The starting design is a 94-residue helical minibinder with this sequence: NRRLARLLRRWRRQLERLRRGRADHAEIRQIISEARALAPNSLAVALAGNIGHDYVKFAEQPPPDDPVRIAIVEESTTFIFGFIAAAEAELRAQ

Its target is the fructose-specific enzyme IIA component of a phosphotransferase system: MLINEELIVIPVQQKTKEGVITELAEVAVSVGRVADKAKYVAAVLKREEEYSTAVGFHVAIPHGKTDAVTEPFLMYGRVDKVDWNALDGEPVDHVFMIGVPEKEAGSTHLQILAKLSRRLMKEEFRSELTQATDAQAIIDVLKKNELL

Predicted structure:
């Protein structure tokens, strides 16, 4: 799984969950990871409606598996306190968005999610994300935590 | 919370059944929903729930001896067991 500077958005300009997902998807299209923006966004929003991807501590992990995705990706967006229907009642600041092609082996999606989830359990990782102010700082945090 | 501890035990049992191709997917969804509601501030429950939800959603009714399906089941349940264990540890520390 690869994330690079082109897949890091600081700041995301949109102020709603759907707007954030759409803005991030447009970036994923521009860098060649998503071929059909509307189809990918619909898949991500359908997943959000089934079970919110907000996990607490101001983090959400929206994701979708669809043939609109051409290559697996992880991307990061810094948002300003966006409502994500979190059960802890808190808005999110950190959005990790995942896309995988429909044809991928089912484990690719789960491997990305599981690896990210293990790092999210670490308070140091969450603190470093919060303190990061630009794309290079986010890259450095991800490299330190073996997510690159 | 004794109710959450029972839900986590039921979740483990369903994961074992999932490895044998006999899981009740509706029960797994219910367990995830109830556990999240009982522990809205538990990161371990939230992460286990997200992985579990996606796995149940993407799990099909395949032949049990399909090597690709077997590998996916084993890998996914291993991750979920890890987060369930973390949630159980959180309960014991309370």
């Amino acid at each position: 799984m690869l994330i690079n500077e082109e897949l890091i958005v600081i700041p995301v300009q949109q102020k709603t969950k759907e707007g954030v997902i759409t803005e991030l998807a447009e970036v994923a299209v521009s860098v060649g990871r998503v071929a059909d923006k509307a189809k990918y966004v619909a898949a991500v929003l359908k997943r959000e409606e089934e079970y919110s991807t907000a996990v607490g501590f101001h983090v959400a992990i929206p994701h979708g598996k669809t043939d609109a995705v051409t290559e697996p990706f992880l991307m990061y967006g810094r948002v300003d306190k966006v409502d994500w229907n979190a059960l802890d009642g808190e808005p999110v600041d950190h959005v990790f968005m995942i896309g995988v092609p429909e044809k991928e082996a089912g484990s690719t999606h789960l491997q990305i999610l599981a690896k990210l989830s293990r790092r999210l359990m670490k308070e140091e990782f969450r603190s470093e994300l919060t303190q990061a102010t630009d794309a290079q700082a986010i890259i450095d945090v991800l490299k330190k935590n073996e997510l690159l | 919370n004794r109710r959450l501890a029972r839900l986590l035990r039921r979740w483990r049992r369903q994961l074992e059944r999932l490895r044998r191709g006999r899981a009740d997917h509706a029960e797994i969804r219910q367990i995830i929903s109830e556990a999240r509601a009982l522990a809205p501030n538990s990161l371990a429950v939230a992460l286990a729930g997200n992985i579990g939800h996606d796995y149940v959603k993407f799990a099909e009714q395949p032949p049990p001896d399909d090597p690709v399906r077997i590998a996916i089941v084993e890998e996914s349940t291993t991750f979920i067991f890890g987060f369930i264990a973390a949630a159980e540890a959180e309960l014991r520390a309370q």

The binder's third helix lies across the site. At one end, its L43, A44, A46, L47 and I51 cover a nonpolar patch that includes target V55, F57, L113, A114 and M121. Toward the other, its N50, H53, D54 and K57 meet a polar cluster of target R47, E50, H63 and H109. The second and fourth helices add contacts on the flanks. All structures and binding effects here come from computation, with no measurement behind them. Each variant is built on, and compared with, the best design so far, called the incumbent.

Problem. Binder D54 forms a salt bridge with target R47 and hydrogen bonds with target H63 and H109. What does D54->T do?

Solution. The variant is predicted to bind more weakly. Threonine keeps the bond to target H63 and touches target H109, L110 and L113, but a neutral side chain cannot make the salt bridge, which probably explains the loss.

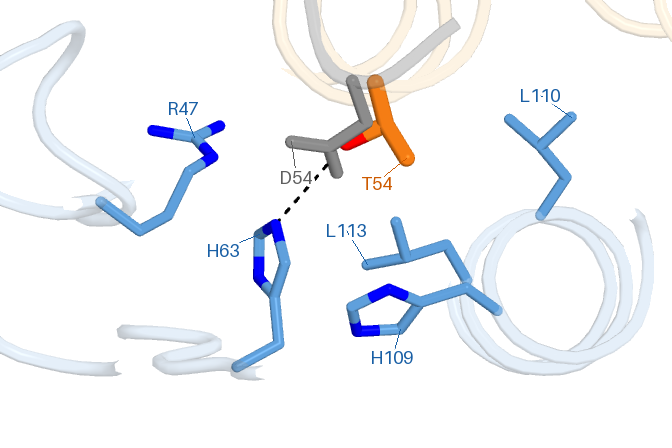
D54->T beside target R47, H63 and H109, with the old side chain gray, the new one orange and target residues blue. These views use one predicted model apiece and draw its polar contacts as dashes; some don't hold up in repeat predictions, and the text doesn't count them.

Problem. In the middle of the third helix, binder I51 rests against target L113 and A114. How does the isomeric change I51->L fare?

Solution. It is predicted to bind more tightly and becomes the incumbent. Leucine also reaches target L110, while binder L43 and L47 pick up target R126 and L120, respectively. Binder N50 shifts from target Y51 to V55. Branching farther from the backbone may let the helix settle more snugly.

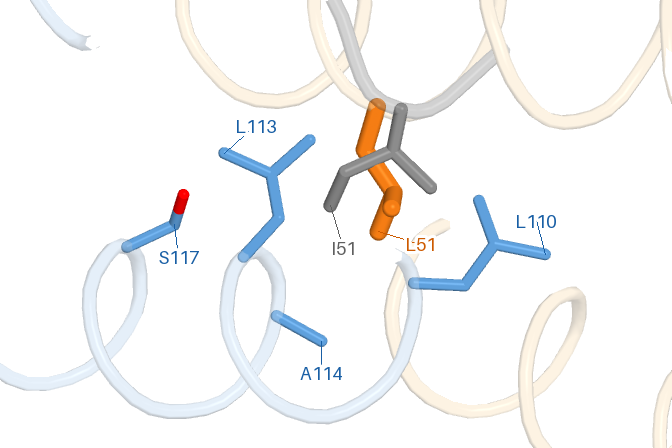
I51->L with target L110, L113, A114 and S117.

Problem. Binder N50, also in the third helix, hydrogen-bonds to target R47 and touches target V55. What follows from N50->E?

Solution. Weaker binding is predicted. The glutamate forms a salt bridge with target R47, but binder D54 loses its own, and binder I32 and R36 give up interactions with target Y51. The neighboring acids appear to compete for one arginine.

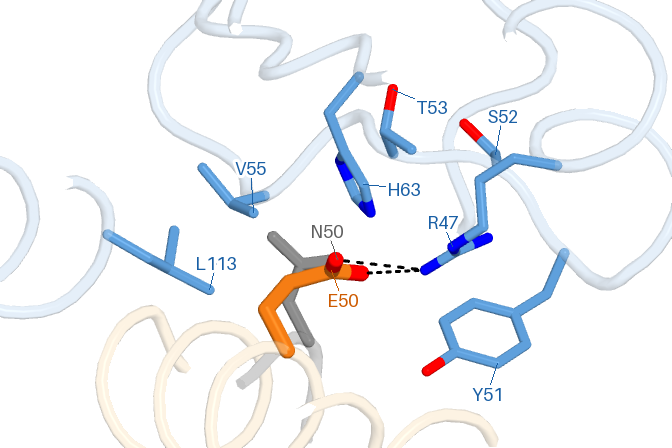
N50->E among target R47, Y51, V55 and H63.

Problem. On the third helix, binder A44 contacts target M121, and binder Y55 grazes target L110. What happens with A44->L and Y55->H together?

Solution. Predicted binding is about the same, so the incumbent stays. Leucine still meets target M121, histidine remains marginal at target L110, and binder L43 loses target R126. Neither new side chain finds an additional partner, which fits the result.

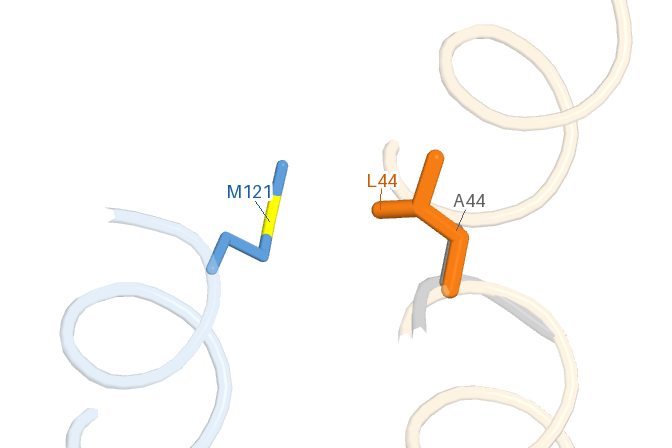
A44->L next to target M121.

Problem. Binder L43 lies against target V55, F57, M121 and R126, while binder F83, in the fourth helix, covers target S117, R118 and M121. What is the effect of L43->Y with F83->A?

Solution. This pair is predicted to bind much more weakly. Tyrosine retains only target F57 and M121, alanine makes no lasting contact, and binder A44 and F79 lose contacts too. Poorer coverage of the nonpolar patch is the likely cause, though the share of each change is unknown.

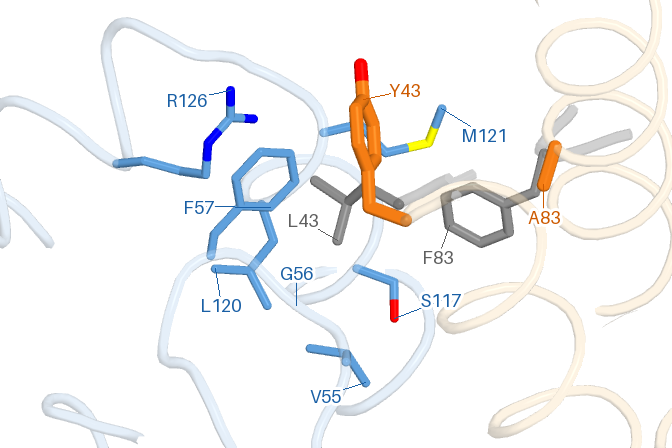
L43->Y and F83->A around target V55, F57, S117 and M121.

Problem. Binder D54 pairs with target R47 and sits against target H63 and H109. How does D54->H compare?

Solution. Binding is expected to be far weaker. Histidine hydrogen-bonds to target H63 and touches target H109 and L113, but the salt bridge is gone, as is the bond from binder R36 to target Y51. A bulky, mostly neutral ring seems a poor substitute for a compact acid.

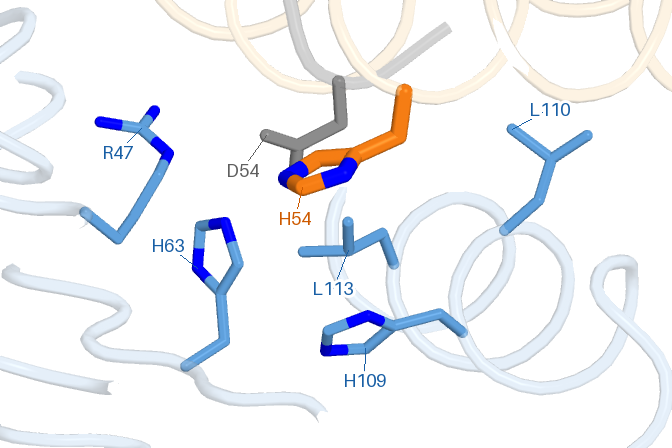
D54->H with target R47, H63, H109 and L113.

Problem. Binder R36, in the second helix, hydrogen-bonds to target Y51 and touches target L87. Binder F79, in the fourth, leans on target A114 and R118. What do R36->F and F79->L do?

Solution. The variant is predicted to bind much more weakly. Both positions keep their neighbors, but the hydrogen bond disappears and binder N50 leaves target V55. These modest differences do not explain so large a drop or show which change causes it.

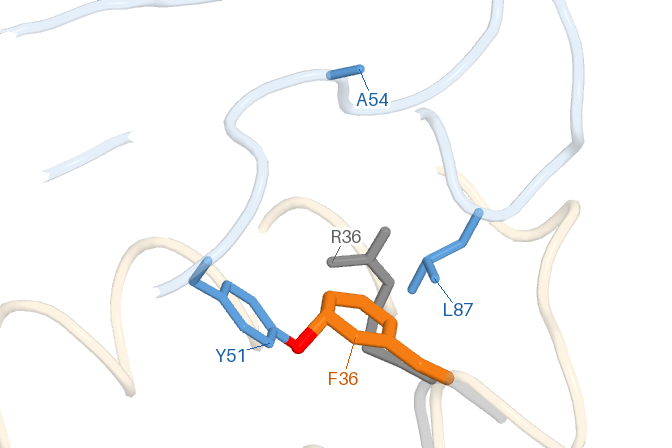
R36->F near target Y51, A54 and L87.

Problem. Binder L51 nestles against target L110, L113 and A114. What comes of L51->M?

Solution. With methionine, the design is predicted to bind more weakly. The new side chain keeps target L113 and A114, but both it and binder F58 lose target L110. An unbranched, flexible chain probably fills this spot less well than leucine.

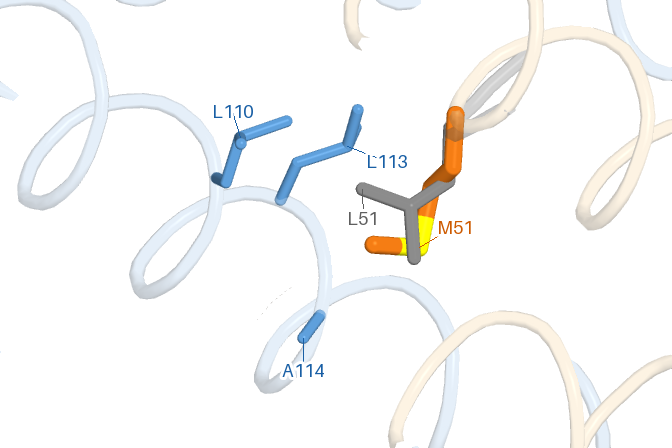
L51->M against target L110, L113 and A114.

Problem. On the fourth helix, binder I72 touches target S107, and binder F83 spans target S117, R118 and M121. How do I72->Q and F83->E fare?

Solution. Much weaker binding is predicted. Glutamine moves to target A105, and glutamate only brushes target A114, R118 and M121, forming no salt bridge. Losing the aromatic ring is a plausible cause, as in the variant containing F83->A, but neither variant isolates it.

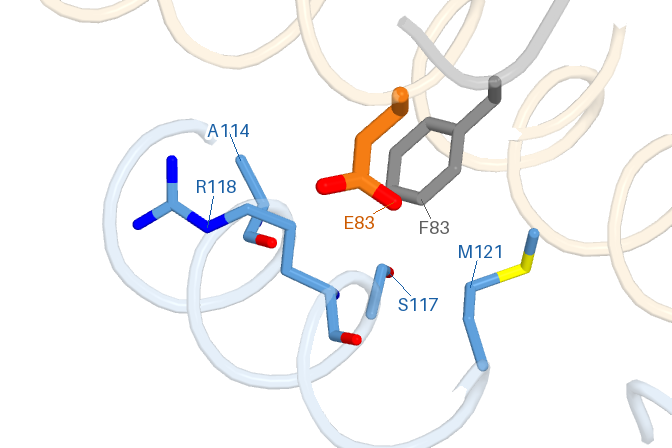
F83->E beside target A114, S117, R118 and M121.

Problem. Binder R36 contacts target Y51 and L87, whereas binder P62, in the loop after the third helix, has no stable partner on the target. What results from R36->G with P62->R?

Solution. The pair is predicted to bind more tightly, and both changes carry forward. Glycine scarcely reaches target L87, and the new arginine finds no steady contact. Elsewhere, binder P40 gains a backbone-to-backbone hydrogen bond with target D88, and binder Y55 settles onto target L110. Removing the long side chain at position 36 may let the nearby loop approach the target, although the credit cannot be divided.

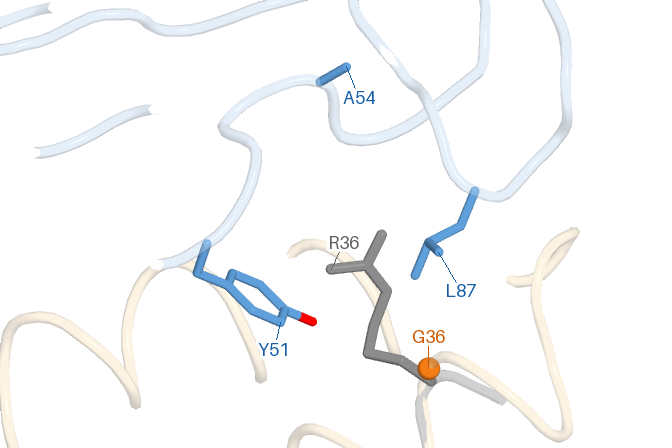
R36->G near target Y51, A54 and L87.

Problem. Binder A44 touches target M121, and binder N50 meets target R47 and V55. What happens with A44->Y and N50->E?

Solution. The variant is predicted to bind far more weakly, and its placement on the target is too uncertain to describe contacts. N50->E alone is unfavorable in an earlier incumbent. A large tyrosine might add crowding, but that is conjecture.

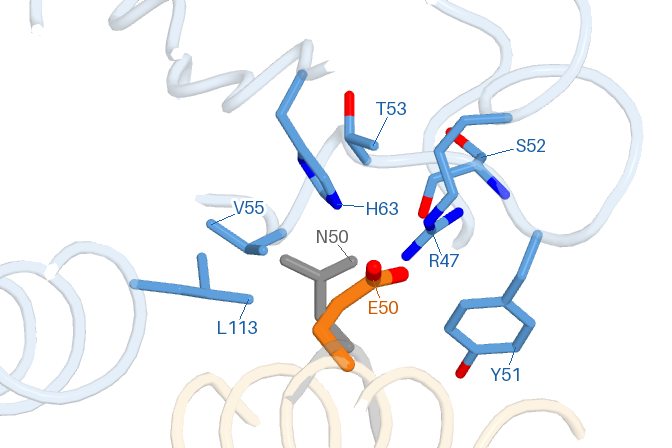
N50->E, overlaid on the earlier design's pose, with target R47, Y51, V55 and H63.

Problem. Binder P40, in a loop, rests on target L87 and bonds to the backbone of target D88. Binder Y55 contacts target L110. What do P40->V and Y55->N do?

Solution. Predicted binding is much weaker, with no reliable arrangement of the complex. Proline may hold the loop in shape, and asparagine may suit a nonpolar neighbor poorly, but there are no dependable contacts to check either idea against.

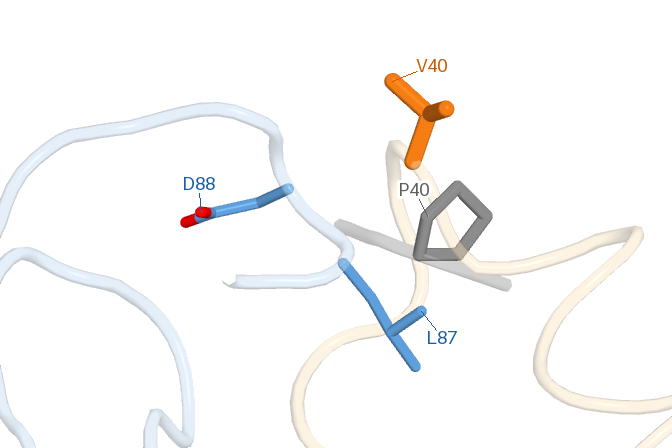
P40->V, overlaid on the earlier design's pose, with target L87 and D88.

Problem. Binder N50 bonds to target R47 and touches target V55, while binder L51 contacts target L110, L113 and A114. How does N50->W with L51->V compare?

Solution. This combination is predicted to bind much more weakly. Tryptophan reaches target T53, I61, H63 and L113 but lacks the hydrogen bond, and valine only skims target L113. Binder P40, L47 and F58 also lose interactions. A large ring beside a shortened side chain may unseat the helix.

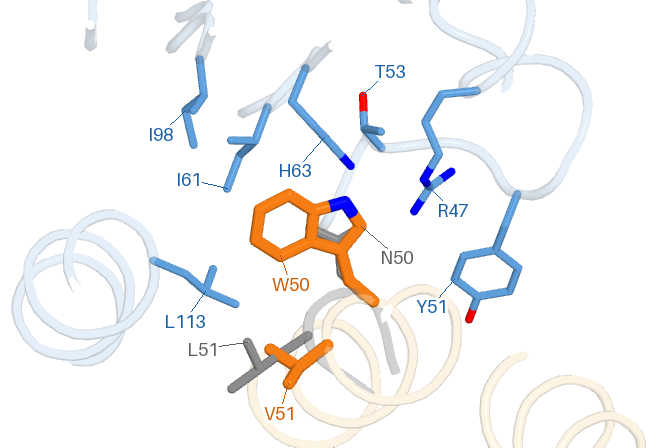
N50->W and L51->V among target R47, T53, I61, H63 and L113.

Problem. Binder L51 still faces target L110, L113 and A114. What is the effect of L51->F?

Solution. Far weaker binding is predicted. Phenylalanine touches the same residues, yet binder P40 loses its bond to target D88 and binder Y55 comes off target L110. The larger ring probably props the surfaces apart, so keeping the same neighbors need not mean keeping the same fit.

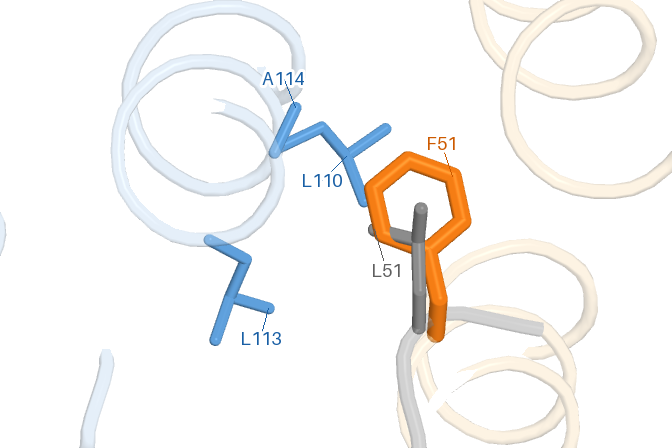
L51->F against target L110, L113 and A114.

Problem. Binder D54 holds its salt bridge to target R47 and its hydrogen bond to target H63. What does D54->G do?

Solution. The design is predicted to bind much more weakly. Glycine loses both interactions and makes only glancing contact with target L110. It may also loosen the helix. Together with threonine and histidine, it suggests that the negative charge matters here.

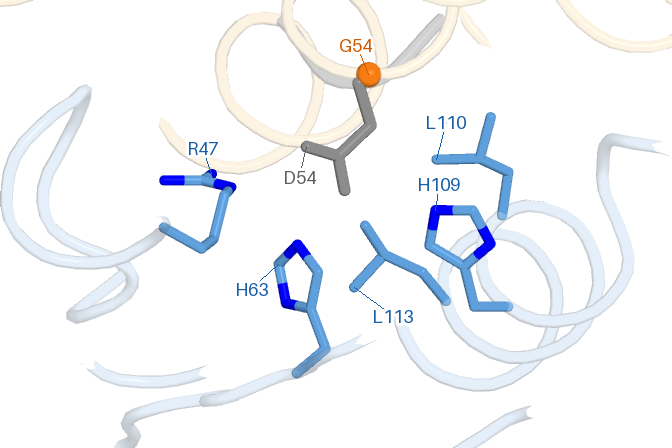
D54->G with target R47, H63, H109 and L110.

Problem. Binder Y55 lies on target L110, and binder I72 on target S107. What follows from Y55->L with I72->A?

Solution. The variant is predicted to bind more tightly and takes over as the incumbent. Both new side chains make only faint contact. However, binder F58 gains target S107, binder V68 gains target G106, and binder R62 hydrogen-bonds to the backbone of target A105. The smaller side chains may together let this target loop come closer.

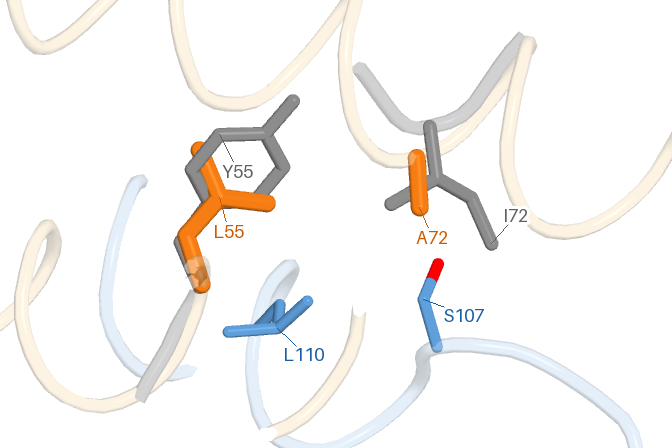
I72->A and Y55->L beside target S107 and L110.

Problem. Binder H53, in the third helix, touches target R47 and Y51 and hydrogen-bonds to target E50. Binder F79 contacts target A114, K115 and R118. How do H53->F and F79->D fare?

Solution. Predicted binding is essentially unchanged, and neither change is kept. Phenylalanine retains the histidine's neighbors without its hydrogen bond. Aspartate keeps target A114, loses target K115 and forms a salt bridge with target R118. Each change may be tolerated, or a gain may offset a loss.

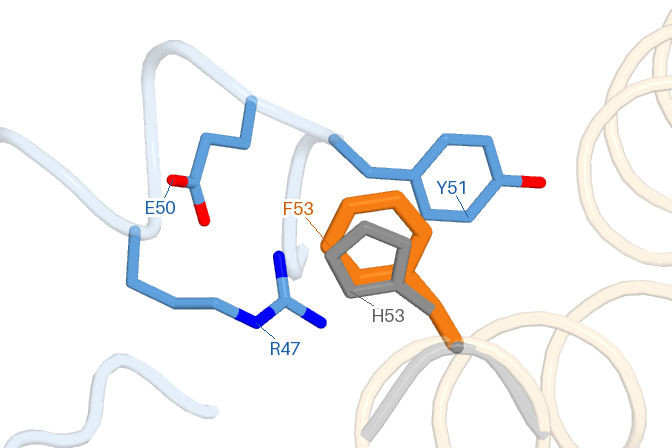
H53->F with target R47, E50 and Y51.

Problem. Binder I32, in the second helix, rests on target Y51, and binder N50 now bonds to the backbone of target S52. What comes of I32->M with N50->Y?

Solution. The pair is predicted to bind more weakly. Methionine hardly reaches target Y51. Tyrosine spreads over target R47, T53, V55 and L113 and hydrogen-bonds to target H63 and the backbone of target I61. Meanwhile binder L47, H53 and D54 lose contacts, so the ring may gain its place at its neighbors' expense, though the methionine could also contribute.

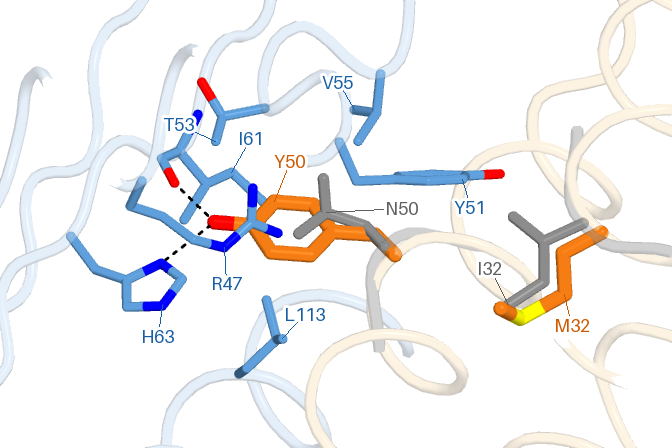
N50->Y and I32->M among target R47, Y51, I61 and H63.

The best design overall carries R36->G, I51->L, Y55->L, P62->R and I72->A, and is predicted to bind far more tightly than the start. Its sequence is: NRRLARLLRRWRRQLERLRRGRADHAEIRQIISEAGALAPNSLAVALAGNLGHDLVKFAEQRPPDDPVRIAAVEESTTFIFGFIAAAEAELRAQ

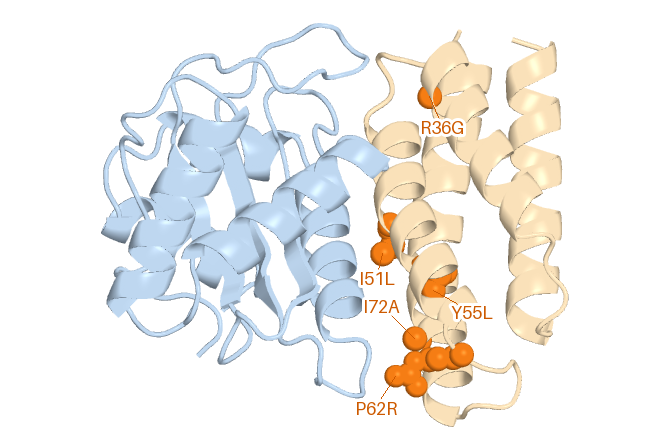
The final complex, with the target pale blue, the binder pale orange and side chains that differ from the start as orange spheres.

The predictions favor an interface centered on the binder's third helix, with the clearest evidence at two positions. Binder position 54 does best with aspartate, which engages target R47 and H63, and worse with threonine, histidine or glycine. Position 51 prefers leucine against target L110, L113 and A114, over isoleucine, methionine or phenylalanine. At position 50, the small, neutral asparagine is favored, since glutamate appears to compete with binder D54 and the variants with large rings there fare worse.

Evidence from paired changes is less direct. It favors keeping binder L43 and F83 over the nonpolar patch around target M121, and binder P40 beside target L87 and D88. Glycine at binder position 36, leucine at 55 and alanine at 72, with arginine at 62, accompany closer contact with the target's loops. Positions 53 and 79 can accept phenylalanine and aspartate together. Overall, the predictions argue against removing the central acid, putting a rival acid beside it, uncovering the nonpolar patch, or adding bulk in the middle of the interface merely because it touches more of the target.